Researcher: The target is a Toprim domain-containing protein from Nitrososphaerota.

Target sequence: MLVTEQEIQEIKKFVLQLNSMKDSIVAVEGKRDASALKRLGFSGEVIEFHRFGGIVNFADYVSRYEKIIILFDRDRKGRYLTGKTIQLLQRRTKIDLSFKRKLTSITNGKIRFTEQLICYESYLV

Starting minibinder: QEEERESAKERINVLLEYIIMVIKDMAEEEEEEEEDEEGDIQIYYLILSLIPLFMENIAILLKNQ

Computed backbone of the complex, before any changes:
């Protein structure tokens, strides 16, 4: 993957913006995704969908937060989980897709899986 | 009231943002010649299931007119 200096600066900005969110929870699919975000410097709360016994239990838990920031993968399963989360939570919790949109823009769509963000780790030192 | 209408606008925007994201991602997958008809059908049905949510939020926008 070709990484430009501008791309590196945009990823740093992304992490800072994500860390600035209050009363929010970041949702990812699994532990490798959560680890990737933490290794990039995200210090907030991350919830892993796969730790729950299904979408309903997941939705009930995250509904306690004012906002959920969705960072599921850019594959068919991730799109389905995103849509189901919106369907179940739209009247209960604010849903933020802007960080997912930012990642796609910054990476020119080359990152499909959230865990792939670890490719930036060495550039952020 | 106005807070309810603003919340409905936000929910409509999230729904639109989601649909646009899905369309773009699927178009990119077709250019890369990736195929999964079962998964594609599932997402189409999900998008259709979001229509009542659009209608609900639009009704909220119109309720106090």
């Amino acid at each position: 993957m070709l990484v430009t200096e501008q791309e590196i600066q945009e990823i740093k900005k992304f992490v800072l913006q994500l860390n600035s969110m209050k009363d929010s929870i970041v949702a990812v699919e699994g532990k490798r995704d959560a680890s990737a975000l933490k290794r990039l410097g995200f210090s907030g709360e991350v919830i892993e969908f796969h730790r729950f016994g299904g979408i309903v239990n997941f939705a009930d838990y995250v509904s306690r937060y004012e906002k959920i920031i969705i960072l599921f993968d850019r594959d068919r399963k991730g799109r389905y989980l995103t849509g189901k989360t919106i369907q179940l939570l739209q009247r209960r919790t604010k849903i933020d897709l802007s960080f997912k949109r930012k990642l796609t823009s910054i990476t020119n769509g080359k990152i499909r899986f959230t865990e792939q963000l670890i490719c930036y780790e060495s550039y952020l030192v | 009231q106005e807070e309810e209408r603003e919340s409905a606008k936000e929910r409509i925007n999230v729904l639109l943002e989601y649909i646009i994201m899905v369309i773009k991602d699927m178009a990119e997958e077709e250019e890369e010649e990736e195929e999964d008809e079962e998964g594609d059908i599932q997402i189409y049905y999900l998008i259709l299931s979001l229509i009542p949510l659009f209608m609900e939020n639009i009704a909220i926008l119109l309720k106090n007119q």

Modeller: All structures and binding effects here are predictions from computer-generated interfaces, not measurements.

Researcher: Would the binder with Glu56Asp and Ile60Val bind weaker than the starting design, or stronger?

Modeller: Probably neither; the predictions are roughly equal, so the start remains the current lead. The shorter Asp56 loses the salt bridge to target Arg91, which Ile60 only grazes, so that bridge seems dispensable.

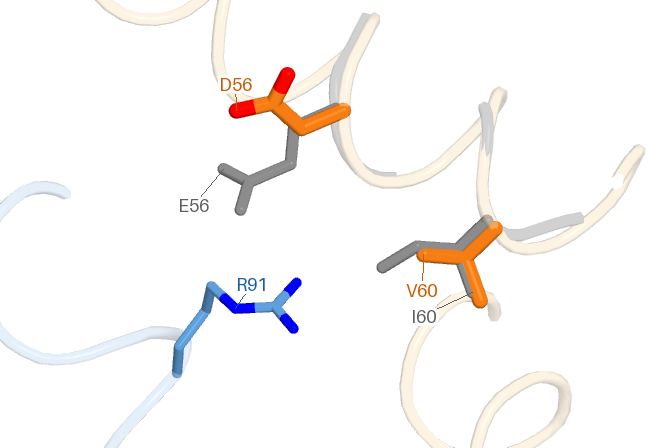
Glu56Asp and Ile60Val near target Arg91, with old side chains gray, new ones orange and target residues blue. Dashes in these pictures mark polar contacts in a single prediction; the description keeps to bonds found in a majority of the models.

Researcher: Does combining Glu17Asp, Met26Lys, Asp40Trp and Gln42Met weaken or strengthen the association?

Modeller: It does neither, as modelled. Asp17 keeps the salt bridge to target Arg101. Trp40 gives up the one to target Arg76, but Met42 settles against that arginine, perhaps compensating.

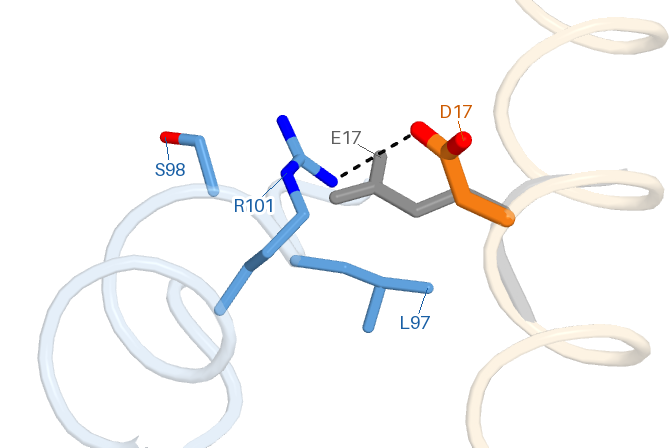
Glu17Asp beside target Leu97 and Arg101.

Researcher: Will Tyr18Phe and Glu32Trp let the binder engage more strongly?

Modeller: No, about as strongly, by prediction. Lacking a hydroxyl, Phe18 loses the hydrogen bond to the backbone of target Arg79, yet still covers target Thr82, Gly83 and Ile86. Trp32 drops a salt bridge to target Arg112.

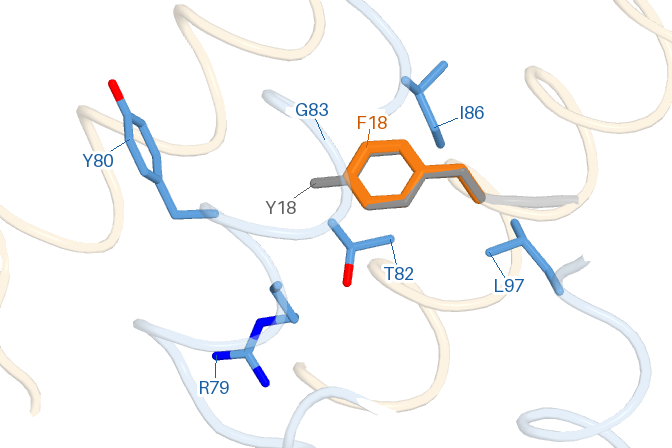
Tyr18Phe among target Arg79, Thr82, Gly83 and Ile86.

Researcher: Would Val14Leu with Ile60Ala bind weaker or stronger?

Modeller: Roughly equal, the prediction says. Leu14 meets the same hydrophobic patch as valine, target Ile86, Ile95 and Leu97, so its extra carbon finds no new partner.

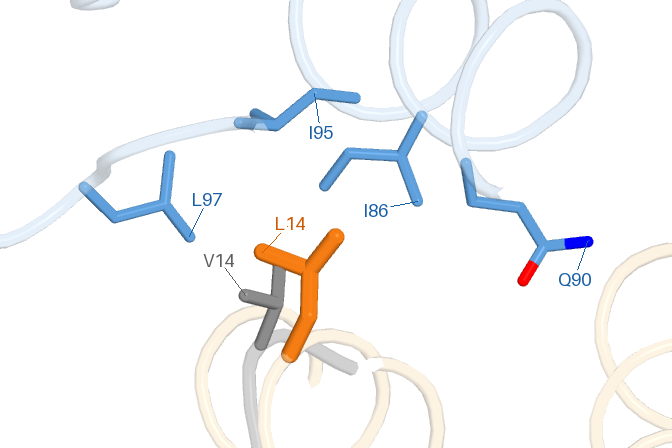
Val14Leu beside target Ile86, Ile95 and Leu97.

Researcher: Do Glu29Trp and Glu56Ala weaken or strengthen the association?

Modeller: Neither, as computed. Salt bridges from binder position 29 to target Arg76, Arg79 and Arg112 disappear. Binder Asp25 and Glu33 form new ones in that cluster, suggesting that neighbouring acids can stand in.

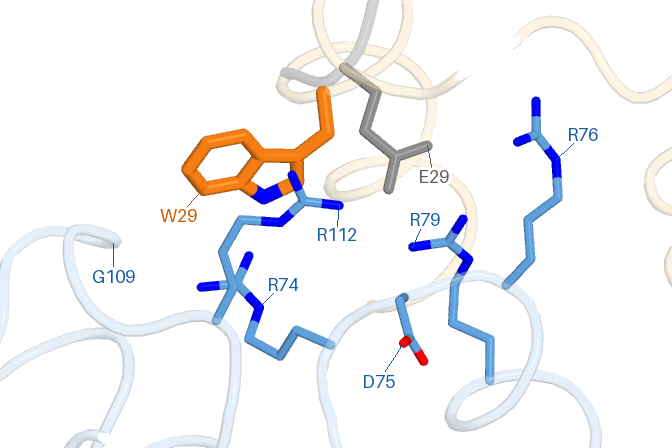
Glu29Trp near target Arg76, Arg79, Gly109 and Arg112.

Researcher: Will Glu17Asp, Met21Ile, Asp25Glu and Leu50Phe let it engage more strongly?

Modeller: Yes, more strongly in the prediction, and this becomes the current lead. Ile21 touches target Leu97 and Arg101 as well as Lys100. The longer Glu25 keeps the salt bridge to target Arg74 and adds others to target Arg79 and Lys100. Phe50 lies against target Gly83 and Ile86, whereas leucine meets target Gln87. Glycine plausibly leaves room for a ring, though no single swap can take the credit.

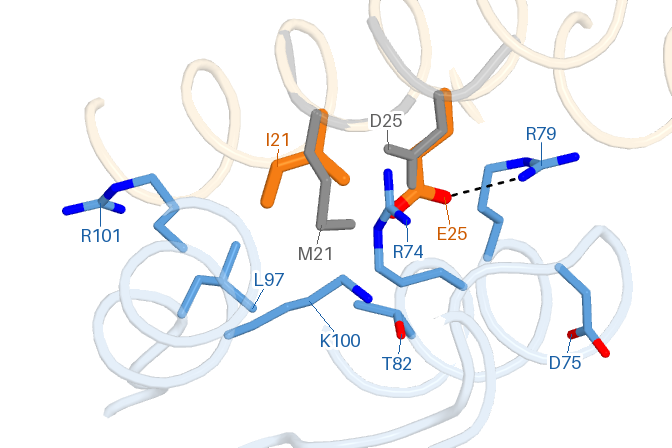
Asp25Glu and Met21Ile among target Arg74, Arg79, Leu97, Lys100 and Arg101.

Researcher: Would Asp40Lys with Glu56Gln bind weaker than this new lead, or stronger?

Modeller: Probably neither; predicted binding holds. The swaps remove salt bridges to target Arg76 and Arg91, while binder Asp36 steps in to pair with the former.

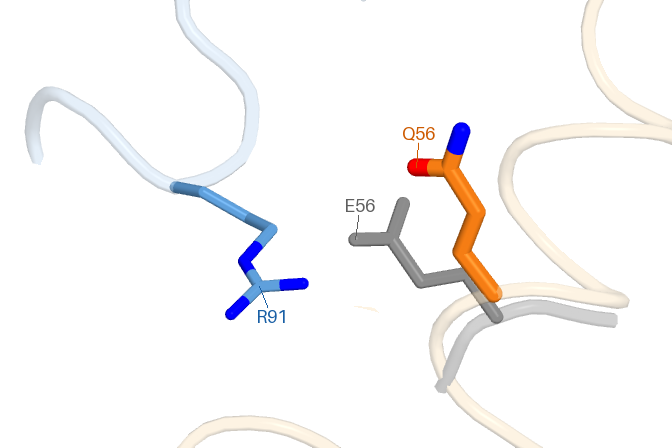
Glu56Gln near target Arg91.

Researcher: Do Arg11Glu, Tyr18Trp, Gln42Met and Glu56Asp weaken or strengthen the association?

Modeller: They are predicted to weaken it. Glu11 replaces a like-charge encounter with a salt bridge to target Arg91, while Asp56 loses one. Trp18 keeps its hydrogen bond to target Arg79 but stops packing there, and binder Phe50 leaves target Gly83. The bulkier ring may disturb this shared patch.

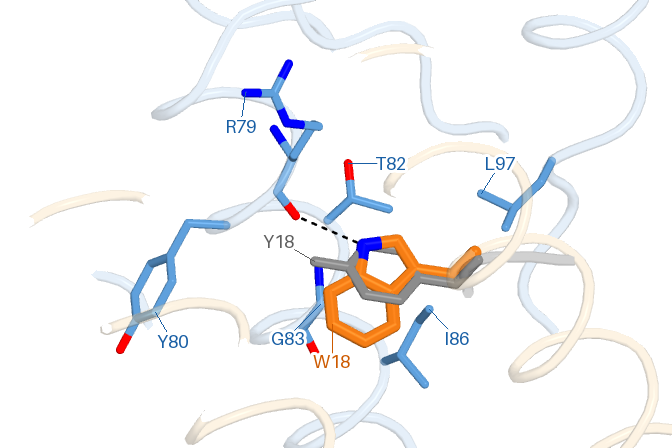
Tyr18Trp among target Arg79, Thr82, Gly83 and Ile86.

Researcher: Will Glu34Ser and Leu46Arg let the binder engage more strongly?

Modeller: No, less strongly, as modelled. Leu46 rests on target Tyr80, Gly83 and Lys84. Arginine keeps only the glycine contact and, despite a hydrogen bond to target Gln87, brings positive charge near that lysine. Ser34 also loses links to target Arg76 and Arg112, so either swap could contribute.

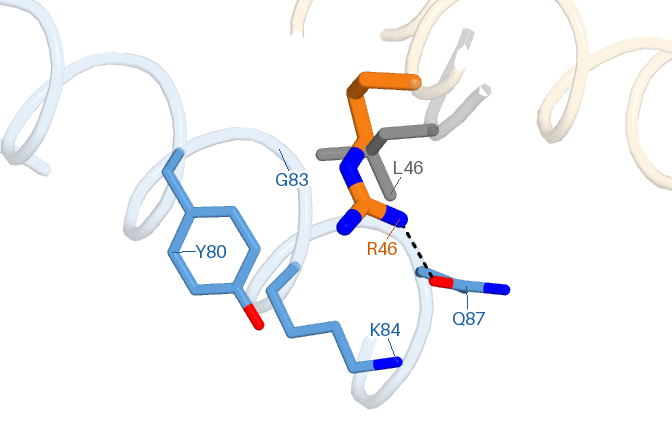
Leu46Arg beside target Tyr80, Gly83, Lys84 and Gln87.

Researcher: Would Arg11Phe, Ile21Leu, Glu28Ile and Glu29Met make binding weaker or stronger?

Modeller: Neither, most likely; the computed result is similar. Phe11 lies against target Ile86, Gln90 and Arg91 without arginine's repulsion. That may offset the salt bridges to target Arg74, Arg76 and Arg79 that leave with the two glutamates.

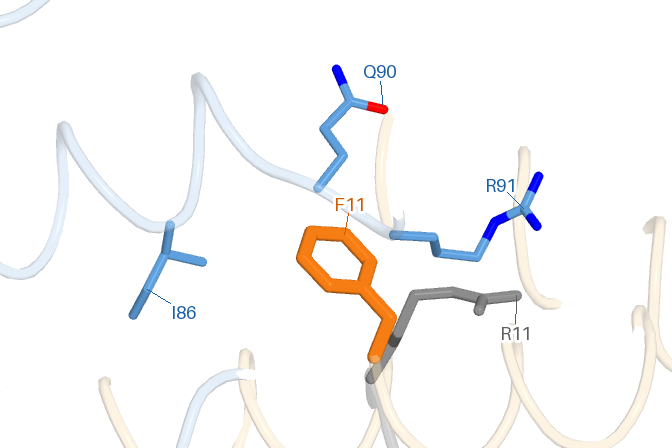
Arg11Phe beside target Ile86, Gln90 and Arg91.

Researcher: Do Val14Thr, Leu15Tyr, Gly39Met and Leu46Ile weaken or strengthen the association?

Modeller: They weaken it, by prediction. Thr14 and Ile46 keep their predecessors' partners, and Tyr15 and Met39 gain some. Binder Phe50 slips off target Gly83 and bridges to target Arg76 and Arg112 break, but the contacts identify no clear cause.

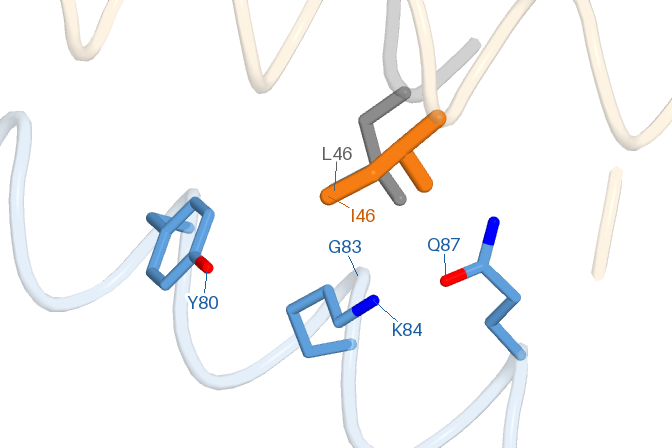
Leu46Ile beside target Tyr80, Gly83 and Lys84.

Researcher: Will Glu29Asp and Ile43Gln let it engage more strongly?

Modeller: Yes, stronger binding is predicted, and both swaps join the current lead. Asp29 pairs with target Arg74 and Arg79 instead of Arg76 and Arg79, while binder Glu33 gains bridges to target Arg76, Arg79 and Arg112. Gln43 largely gives up isoleucine's packing against target Arg79 and Tyr80. Better-distributed acids may explain the gain, though this step doesn't separate the swaps.

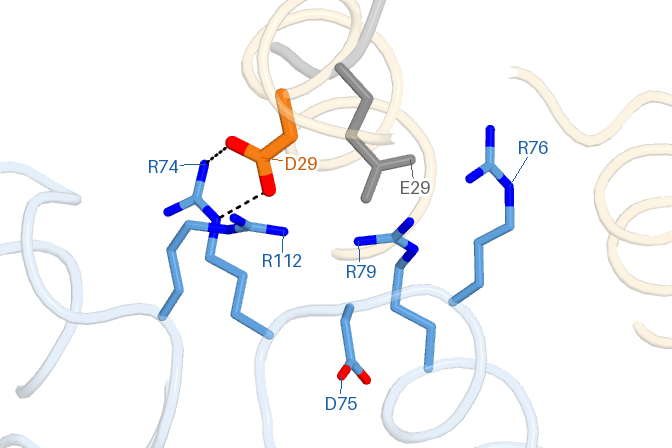
Glu29Asp among target Arg74, Arg76, Arg79 and Arg112.

Researcher: Would Val22Gln, Asp29Ser, Leu46His and Phe50His bind weaker than that lead, or stronger?

Modeller: Weaker, the prediction suggests. Gln22 and both histidines add hydrogen bonds to the target backbone, but Ser29 loses aspartate's salt bridges and binder Tyr18 lets go of target Arg79. The new bonds may not repay the cost of burying polar groups.

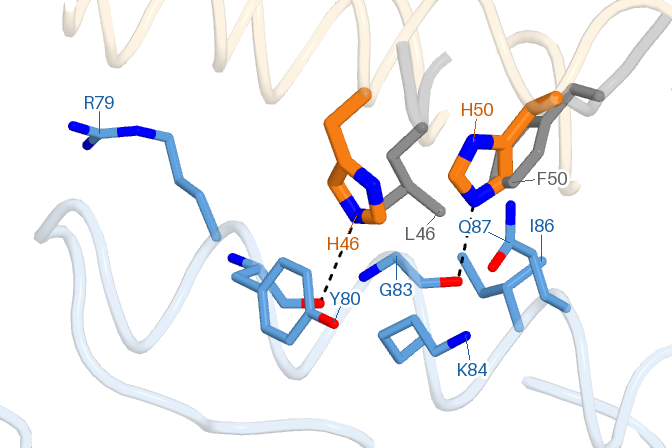
Leu46His and Phe50His beside target Tyr80, Gly83, Lys84 and Gln87.

Researcher: Do Val14Thr and Leu15Tyr by themselves weaken or strengthen the association?

Modeller: They do neither in the model. Thr14, shaped like valine, still meets target Ile86 and Ile95. Tyr15 adds packing and a hydrogen bond at target Gln90, with no evident benefit.

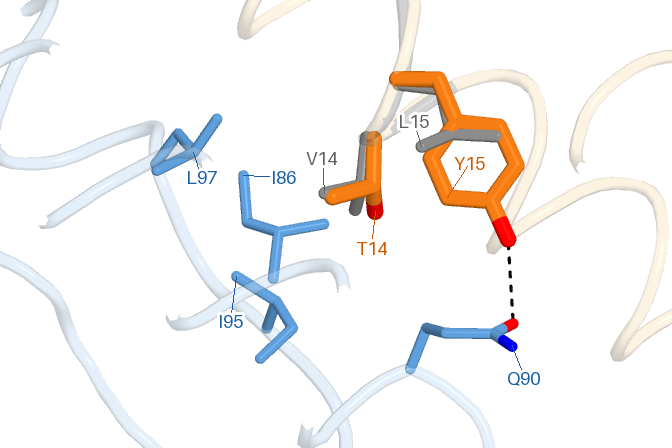
Val14Thr and Leu15Tyr near target Ile86, Gln90 and Ile95.

Researcher: Will Glu32Val, Phe50Ile, Leu53Tyr and Glu56Met let it engage more strongly?

Modeller: No, less strongly, as computed. Ile50 loses the ring's hold on target Gly83 and Ile86, and bridges to target Arg112 and Arg91 go too, although Tyr53 meets target Gln87 and Gln90. Earlier steps tolerate losing either acid, which casts suspicion on Phe50Ile.

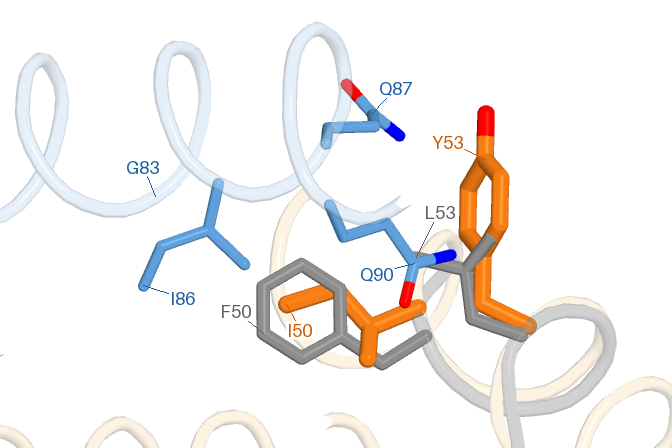
Leu53Tyr and Phe50Ile near target Gly83, Ile86, Gln87 and Gln90.

Researcher: Would Asp29Gln with Leu46Thr bind weaker or stronger?

Modeller: Weaker binding is expected. Neutral Gln29 cannot keep the salt bridges to target Arg74 and Arg79, and the smaller Thr46 loses target Tyr80 and Lys84. Both losses could matter.

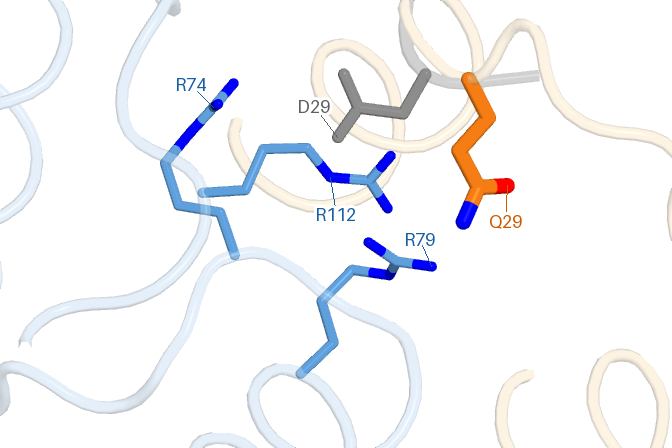
Asp29Gln near target Arg74, Arg79 and Arg112.

Researcher: Do Ile20Leu and Gln42Glu weaken or strengthen the association?

Modeller: Neither, by prediction. Before and after, binder position 20 has no lasting target contact and position 42 merely brushes target Tyr80, so little appears to be at stake.

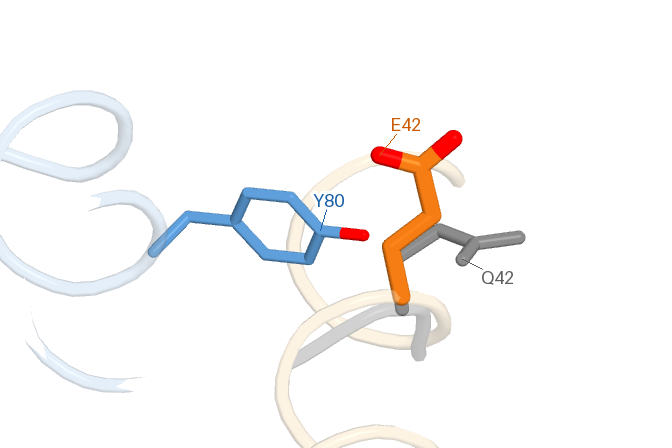
Gln42Glu near target Tyr80.

Researcher: Will Glu4Trp, Tyr18Ala, Asp29Trp and Glu35Gln let it engage more strongly?

Modeller: No, predicted binding is far weaker. Ala18 loses tyrosine's hydrogen bond and its packing across target Arg79, Thr82, Gly83 and Ile86. Trp29 trades its salt bridges for contact with target Arg76, while the other swaps are peripheral. Since an earlier design tolerates Trp29, the missing ring is the likeliest main cause.

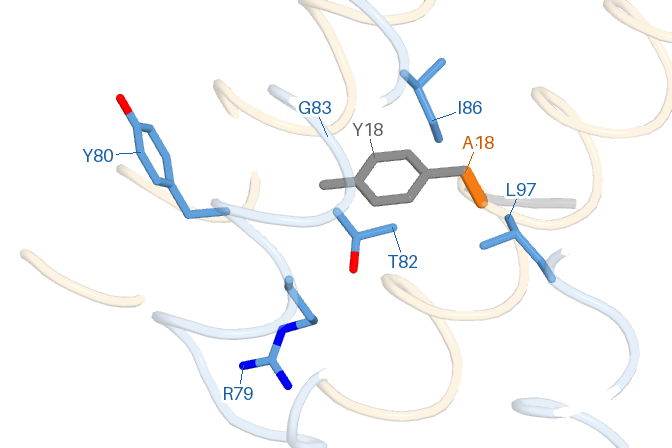
Tyr18Ala among target Arg79, Thr82, Gly83 and Ile86.

Researcher: Would Val14Thr with Leu46Ile bind weaker than the current lead, or stronger?

Modeller: Weaker, according to the model. Both positions keep their partners, though binder Arg11 and Tyr18 stop packing against target Arg91 and Arg79, respectively. Val14Thr is tolerated alongside Leu15Tyr, so isoleucine's branching near the backbone may fit poorly at 46, unless Tyr15 masks a cost of threonine.

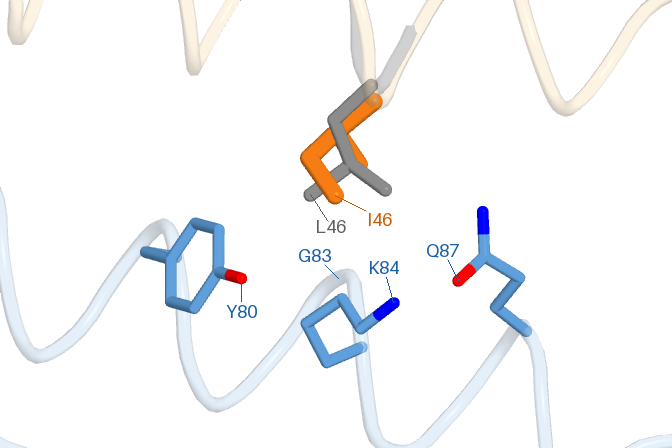
Leu46Ile near target Tyr80, Gly83, Lys84 and Gln87.

Researcher: Which design comes out best overall?

Modeller: The one carrying Glu17Asp, Met21Ile, Asp25Glu, Glu29Asp, Ile43Gln and Leu50Phe. It is predicted to bind better than the start, with a confidently modelled interface.

Final sequence: QEEERESAKERINVLLDYIIIVIKEMAEDEEEEEEDEEGDIQQYYLILSFIPLFMENIAILLKNQ

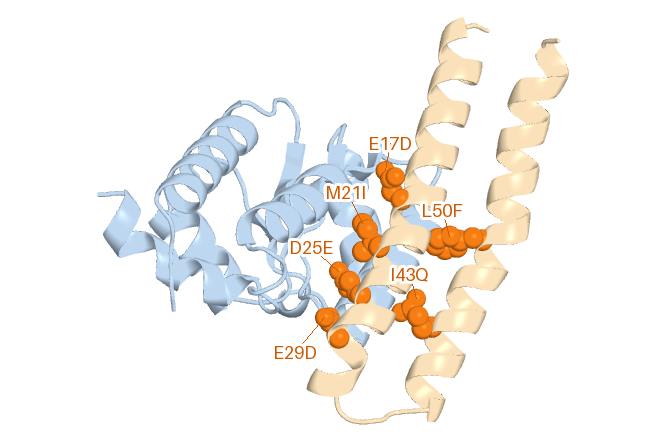
The final complex, with the target pale blue, the binder pale orange and side chains that differ from the start as orange spheres.

Researcher: What does this target want from a binder?

Modeller: The predictions favor hydrophobic cover around target Gly83 and Ile86: tyrosine or phenylalanine at binder position 18 on the first helix, with Leu46 and Phe50 on the second. Binder Val14 and Ile21 extend that cover to target Ile95 and Leu97. They also favor acids at binder positions 17, 25, 29 and 33, facing target Arg74, Arg76, Arg79, Lys100, Arg101 and Arg112. The salt bridges from binder positions 32, 40 and 56 look more expendable.

Because the swaps come in groups, the cautions are inferences: avoid removing or enlarging the ring at 18, replacing Phe50 with isoleucine or histidine, or neutralizing Asp29. Keep Leu46 too, since every variant that replaces it, even with isoleucine, is predicted to bind more weakly.